# A minibinder against a putative hemolysin from Burkholderiales

The binder covers a surface of helices and loops on its target, a putative hemolysin from Burkholderiales. Nonpolar side chains lie between positively charged arginines there, offering both hydrophobic packing and salt bridges.

Target sequence: MVTNSDALGVSANALNRPRPVPVGIKKSVNRTEYWPFTLRLASGAQDMAKVLEIRHSAYARHLPEALSASLRQPEAMDSAAGVVMLLAESKLDGSPMGTMRIQTNRAQALALEQSVQLPQWMQGLPLAEATRLGVSLEGSARLVKVALFKAYYLYCLQAGIRYMVITARAPLDRQYERMLFQDVYPHLGYIPLSHVFNLPHRVLYLDVQNVREQWEEVGHPMLDFMCNTRHPDLQL

Starting binder, 74 residues: QLSESIRRLVNFFMQVDNDFFGDFDSDDLDEFADEFFRRYDDKLDPNDPESVQKFFRLFDKYFEEFYAEHERRQ

This is the structural model for those sequences.
Amino acid sequence: MVTNSDALGVSANALNRPRPVPVGIKKSVNRTEYWPFTLRLASGAQDMAKVLEIRHSAYARHLPEALSASLRQPEAMDSAAGVVMLLAESKLDGSPMGTMRIQTNRAQALALEQSVQLPQWMQGLPLAEATRLGVSLEGSARLVKVALFKAYYLYCLQAGIRYMVITARAPLDRQYERMLFQDVYPHLGYIPLSHVFNLPHRVLYLDVQNVREQWEEVGHPMLDFMCNTRHPDLQL
Amino acid sequence: QLSESIRRLVNFFMQVDNDFFGDFDSDDLDEFADEFFRRYDDKLDPNDPESVQKFFRLFDKYFEEFYAEHERRQ
């Protein structure tokens, strides 16, 4: 039986040990689990329509119409080089359940740089920034949110990103802290950022190269979901 | 066996909510989680998307009730 050594690129504990079934990976149990939705990169006009639907719906719950109305339409960033969108879709009826926009800095500076200068330790490195997180309020919203986070993490791994950044308002920033995100600007706190409606956000990052070891070290409750579980519904 | 991954995820959700809304004793959270899994674990089919959605919908419902009960004890 193949417990499957094709773990999702963040694979189980590779140790330098010989075995007929792969070295350095204990018979790694890459558990396979399924979601009530698919999660993939959005492509084409039909996918974009779903992205806009869930994005607008999610933001309209928390922002006045004056700010959220423009989210019914594509933004220039949505078609910019180096930008992709994640789309979660219900397996039951195809309706959008979640979305996130990911920009890398390979083609242009990150959107957050419109408002703040990157610290010296980030300059010259491959970076990504997630914005426009939107999830449906159906009873699986928590699952969709962490699935989007896993997709963002795996996308960054595959793209060779060193630091993945997220900008977060209270209270969501505390969830990211528990996933071991750290402040990019620890002395500034909440900063108004122009690309997110000039609303106060913390700017948080993960070290994509090292975070699996950090999760392992503390026995983090998300380690198995992020690193040791195969989710075939996720396609990047 | 369903899933240490799903049990760990549920614990993560409870820890996050506790940071926002309450200072629950960790024994109370463990007791809630153990009872919830005892009641519903054998009803979850991890290969059936509707079953997984129901499971997390039930978790959201009963955890919200757990919060409400603790708030009334104030």

All structures and binding effects here are model predictions, so experiments might show something different. Each variant carries mutations in the binder and is compared with the parent sequence, the best design up to that point.

## The contact faces of helices 1 and 3

Problem: In helix 1, binder R8 touches target P221 and forms a salt bridge with target D224, while binder Q15 rests against target R178. The binder's loop residue N47 meets target Y34. Is R8→H/Q15→D/N47→Y predicted to be a better binder than the parent sequence?

Solution: No, it is predicted to be poorer. No reliable pose emerges, and the loss cannot be assigned to one mutation.

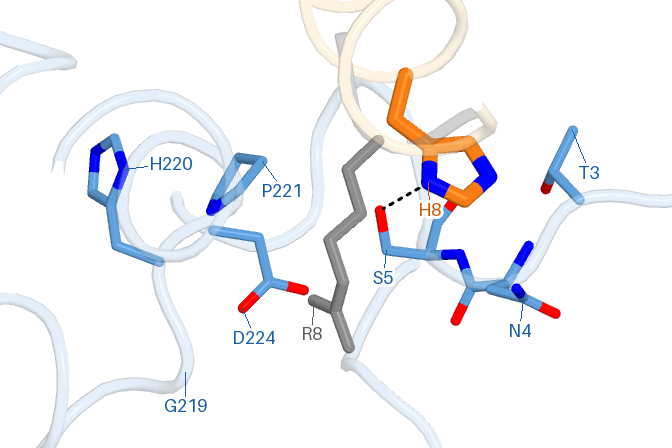
R8→H near target P221 and D224, with the old side chain gray, the new one orange and target residues blue. Only one of the repeated predictions is pictured each time, with dashes for its possible hydrogen bonds; the text follows the consensus of the predictions, so the two can differ.

Problem: Binder F13, in helix 1, lies against target R142 and V146. How does F13→Y alter recognition of the target?

Solution: Predicted recognition worsens, and the binder's placement becomes uncertain. The added hydroxyl may be costly to bury beside a nonpolar valine.

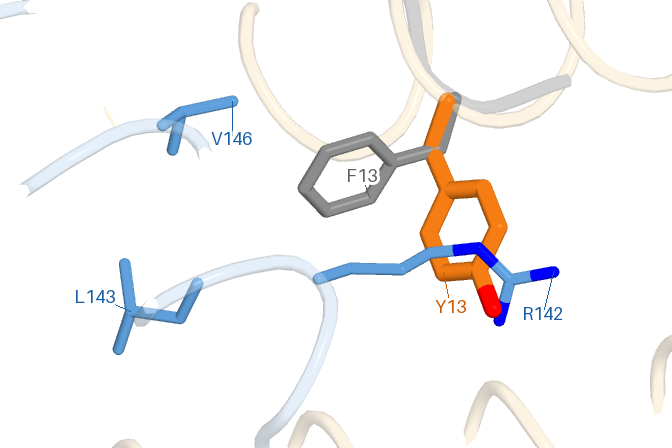
F13→Y, overlaid on the parent pose, with target R142, L143 and V146.

Problem: Binder Q15 leans on target R178. Should we expect Q15→N to improve the binder?

Solution: No, expect a decline. The shorter amide may reach the arginine less well, though there is no dependable pose to confirm this.

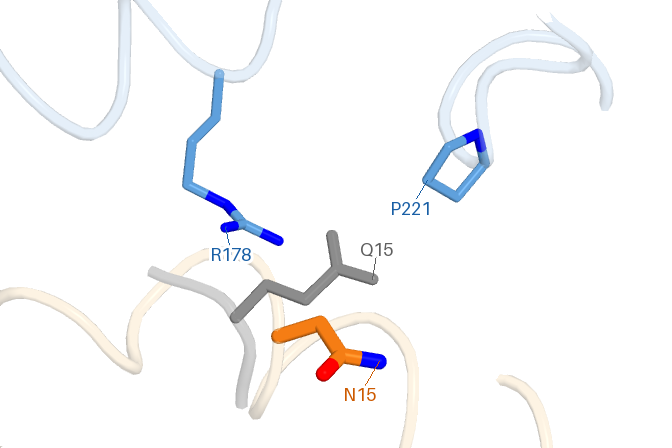
Q15→N beside target R178 and P221.

Problem: Binder F13 contacts target R142 and V146, binder D17 pairs with that arginine, and binder Q53, in helix 3, touches target P36. Does F13→A/D17→W/Q53→V hurt or help?

Solution: It hurts predicted binding and leaves the contacts unresolved. Losing both a ring and a complementary charge near target R142 is a plausible cause.

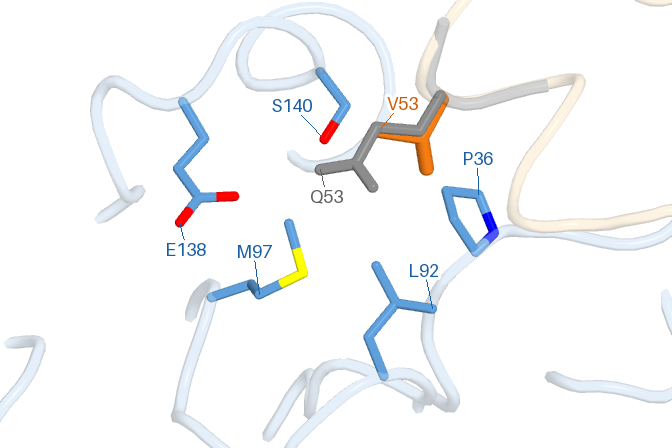
Q53→V, overlaid on the parent pose, near target P36 and L92.

Problem: Binder F13 meets target R142 and V146, binder D19 forms a salt bridge with target R178, and binder F56, in helix 3, touches target L143. Is F13→W/D19→Y/F56→D expected to bind less or more avidly?

Solution: Less avidly, according to the model, which settles on no clear pose. The lost salt bridge or a carboxylate beside leucine could contribute.

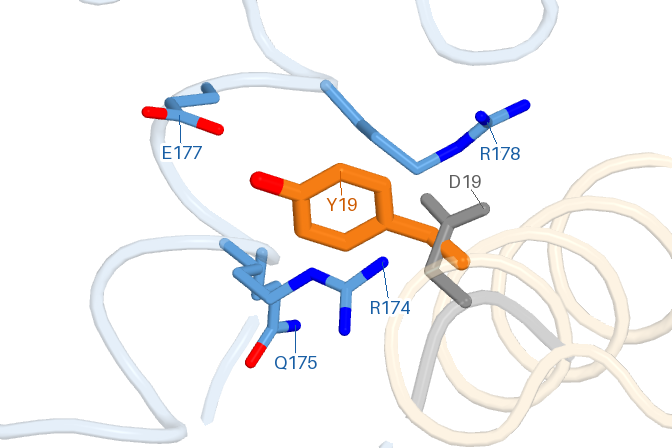
D19→Y, overlaid on the parent pose, near target R174 and R178.

Problem: Binder R8 contacts target P221 and D224, while binder F13 and F56 together cover target R142, L143 and V146. Would R8→S/F13→M/F56→I make binding worse or better?

Solution: Worse, in the prediction, with no trustworthy placement. Replacing both aromatic rings may loosen the packing, but no mutation is isolated.

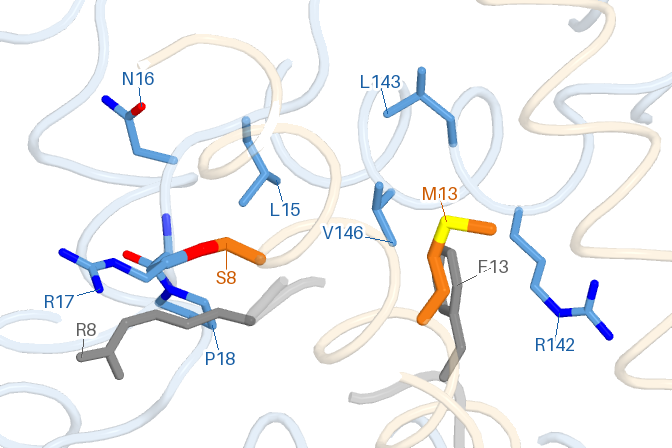
R8→S/F13→M with target R17, R142, L143 and V146.

Problem: Binder F20, in helix 1, touches target P171 and R174. In helix 3, binder P49 meets target K91, and binder D60 pairs with target R142. Is F20→T/P49→F/D60→P a better binder?

Solution: No, it is modelled as poorer, and its pose is uncertain. Proline removes a charge and may distort helix 3, while threonine offers less surface than phenylalanine.

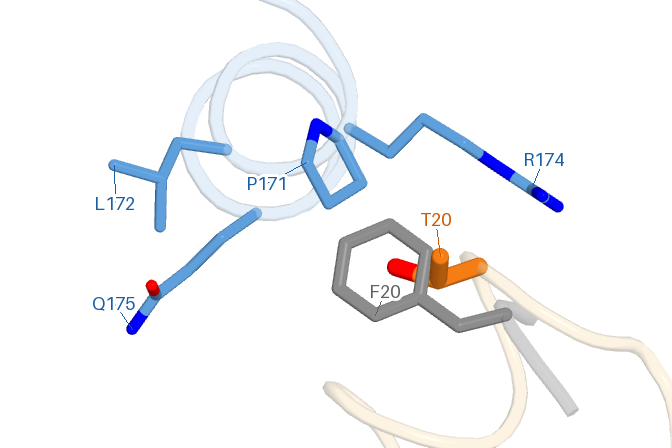
F20→T, overlaid on the parent pose, near target P171 and R174.

Problem: Binder R8 rests on target P221 and pairs with target D224. How does R8→N alone alter recognition?

Solution: Predicted recognition improves, and this variant becomes the parent sequence. Binder N8 still touches target P221, and binder P46 gains a backbone-to-backbone hydrogen bond with target Y34. The salt bridge appears dispensable, and the smaller side chain may let the binder settle more comfortably.

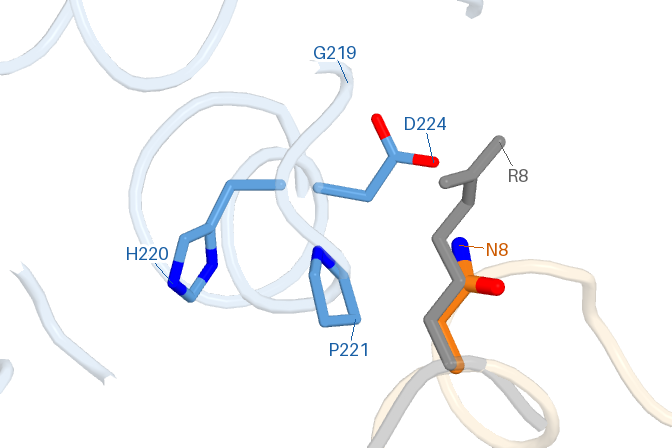
R8→N beside target P221 and D224.

## Around the target's arginines

Problem: Binder F21 has no persistent target contact, binder R57 touches target G139, and binder D60 pairs with target R142. Should we expect improvement from F21→N/R57→Q/D60→E?

Solution: No, expect a decline. The pose shifts, yet binder Q57 and E60 keep the same partners and binder N21 finds none, so the contacts do not explain the result.

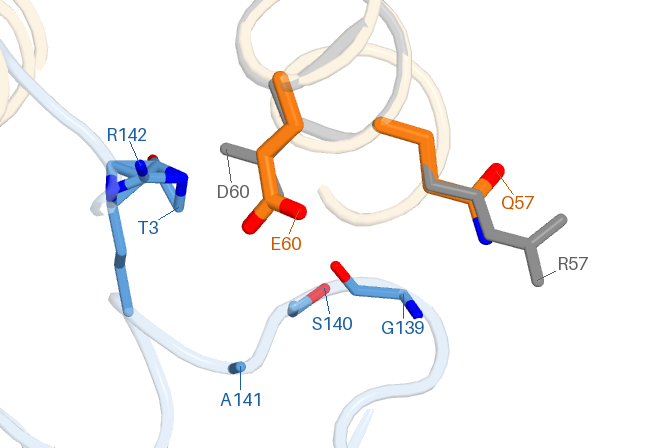
R57→Q/D60→E near target G139 and R142, with the parent overlaid on the new pose.

Problem: Binder V16, in helix 1, sits against target Q175 and R178. Does V16→F hurt or help?

Solution: It hurts predicted binding severely. No credible pose remains, perhaps because the ring is too bulky for the space that valine fills.

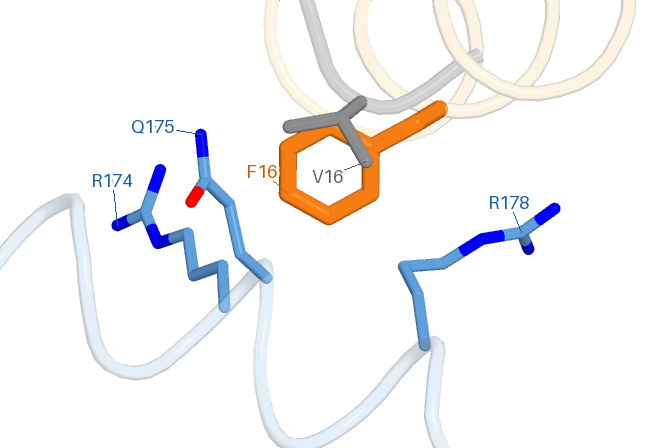
V16→F beside target R174, Q175 and R178.

Problem: Binder D19 has a backbone hydrogen bond to target R174 and a salt bridge with target R178. Is D19→E predicted to bind less or more avidly?

Solution: Far less avidly in the model, with no well-defined placement. The charge is unchanged, so the extra length probably fits poorly in this parent sequence.

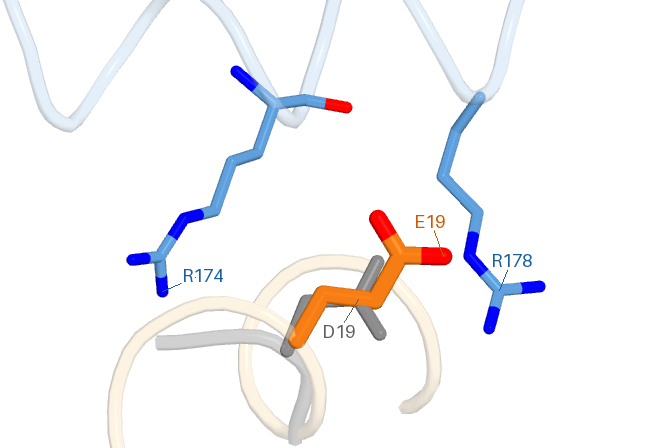
D19→E, overlaid on the parent pose, with target R174 and R178.

## The target's loops and neighbouring helices

Problem: Along helix 3, binder Q53 contacts target P36, binder R57 meets target G139, and binder F63 grazes target R142. Would Q53→L/R57→Q/F63→I make binding worse or better?

Solution: Better, by prediction, and all three mutations are carried forward. Binder L53 lies against target P36, while binder Q57 and I63 only brush target G139 and R142, respectively. Binder S5 gains a hydrogen bond to target T229. Leucine may suit the nonpolar proline ring, although its contribution is not isolated.

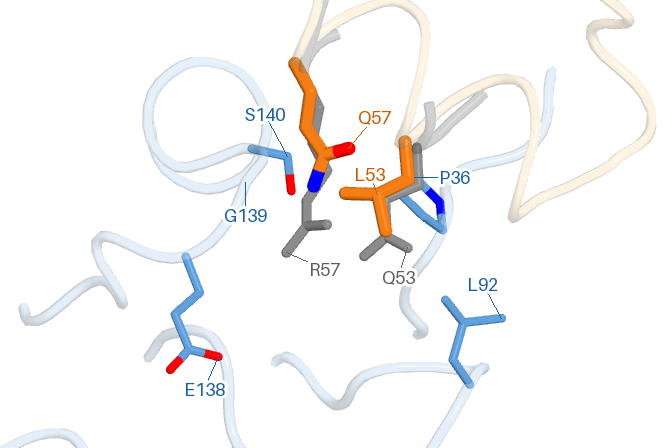
Q53→L/R57→Q near target P36 and G139.

Problem: Binder F13 touches target R142 and V146, binder F56 meets target L143, and binder D60 pairs with target R142. Is F13→L/F56→L/D60→E a better binder?

Solution: No, it is predicted to be far poorer. In a different pose, binder L13 contacts target R142 and L143, and binder L56 contacts target P36 and S140. Binder E60 keeps the salt bridge and adds hydrogen bonds to the backbone of target A141 and R142. These contacts look reasonable, but may not make up for losing the ring at binder position 56.

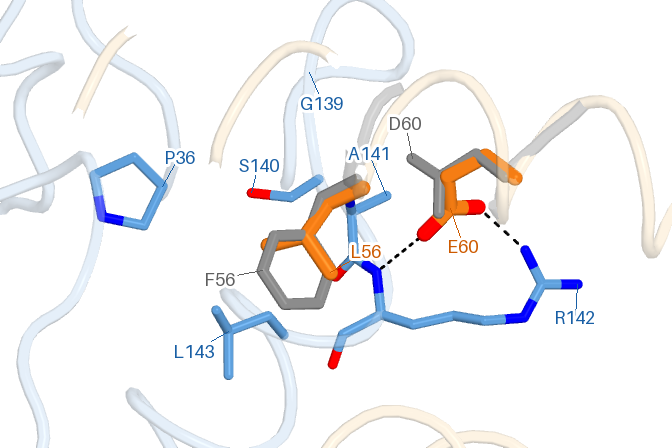
F56→L/D60→E near target P36, S140 and R142, with the parent overlaid on the new pose.

Problem: Binder F13 and D60 again start against target R142, with the ring also touching target V146. Binder D19 engages target R174 and R178. How does F13→L/D19→E/D60→E alter recognition?

Solution: Predicted recognition improves, giving a new parent sequence with a different pose. Binder L13 meets target R142 and L143. Binder E19 makes a salt bridge and a backbone hydrogen bond to target R178, and touches target P221. Binder E60 pairs with target R142, touches target S140 and hydrogen-bonds to the backbone of target A141 and R142.

The preceding variant shares F13→L/D60→E, so the difference lies in keeping binder F56, adding D19→E, or both. Since D19→E alone is harmful in an earlier parent sequence, its longer reach may suit only the new pose.

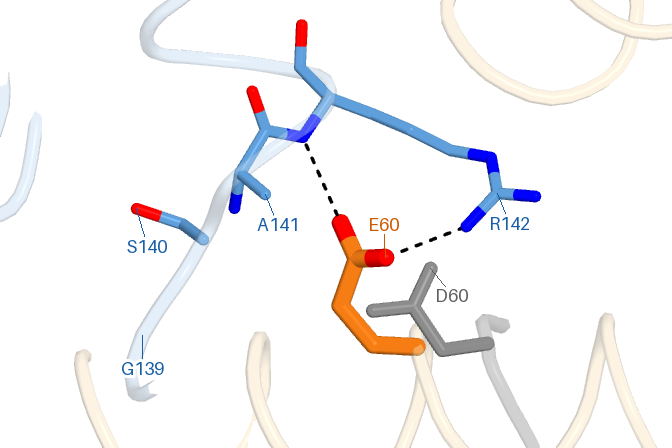
D60→E beside target S140, A141 and R142.

Problem: Binder V16 now rests on target P221 and M222. Binder S26, in helix 2, has no lasting target contact, and binder E64, in helix 3, pairs with target R142. Should we expect improvement from V16→F/S26→Q/E64→D?

Solution: No, expect a steep decline. Binder F16 reaches target V146, Q175, M179 and M222, binder Q26 still lacks a steady partner, and binder D64 keeps the salt bridge. Binder V52 gains contact with target P36. The contacts alone do not explain the loss, though the earlier V16→F result makes the bulky ring a suspect.

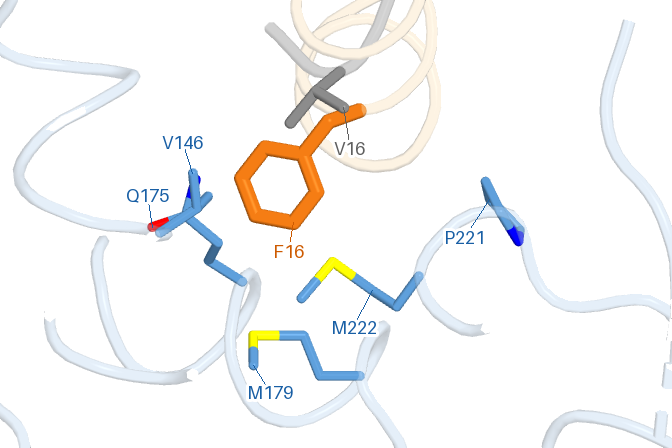
V16→F among target V146, Q175, M179 and M222.

## The interface as a whole

The best design carries R8→N/F13→L/D19→E/Q53→L/R57→Q/D60→E/F63→I. It is predicted to bind far better than the starting binder, and its interface is modelled with confidence.

Final sequence: QLSESIRNLVNFLMQVDNEFFGDFDSDDLDEFADEFFRRYDDKLDPNDPESVLKFFQLFEKYIEEFYAEHERRQ

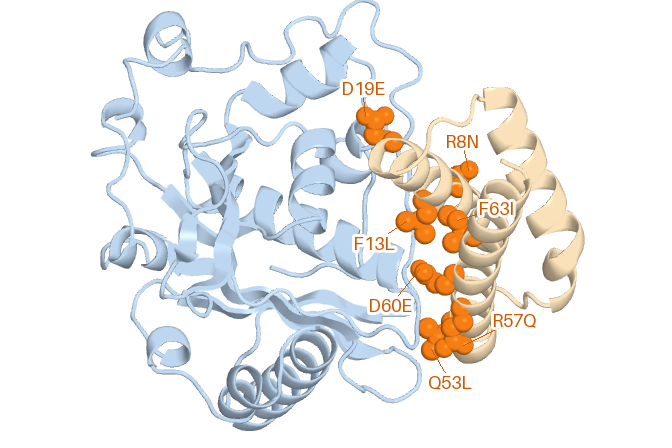
The final complex, with the target pale blue, the binder pale orange and side chains that differ from the start as orange spheres.

The predictions favor a nonpolar face on helix 1, where binder L9, F12, L13, V16 and F20 cover target L143, V146, M179, P221, M222 and F225. From helix 3, binder L53 and F56 extend this packing over target P36.

They also favor acidic side chains around that face. Binder D17, E60 and E64 pair with target R142, and binder E19 pairs with target R178. The glutamates at binder positions 19 and 60 are favored as a set with binder L13, and a small neutral amide is preferred to arginine at binder position 8.

Among binder changes, the predictions discourage phenylalanine at 16, tyrosine at 13, asparagine at 15 and glutamate at 19 on its own. Keeping binder F56 also looks prudent, since every variant that replaces it fares worse, though always alongside other mutations.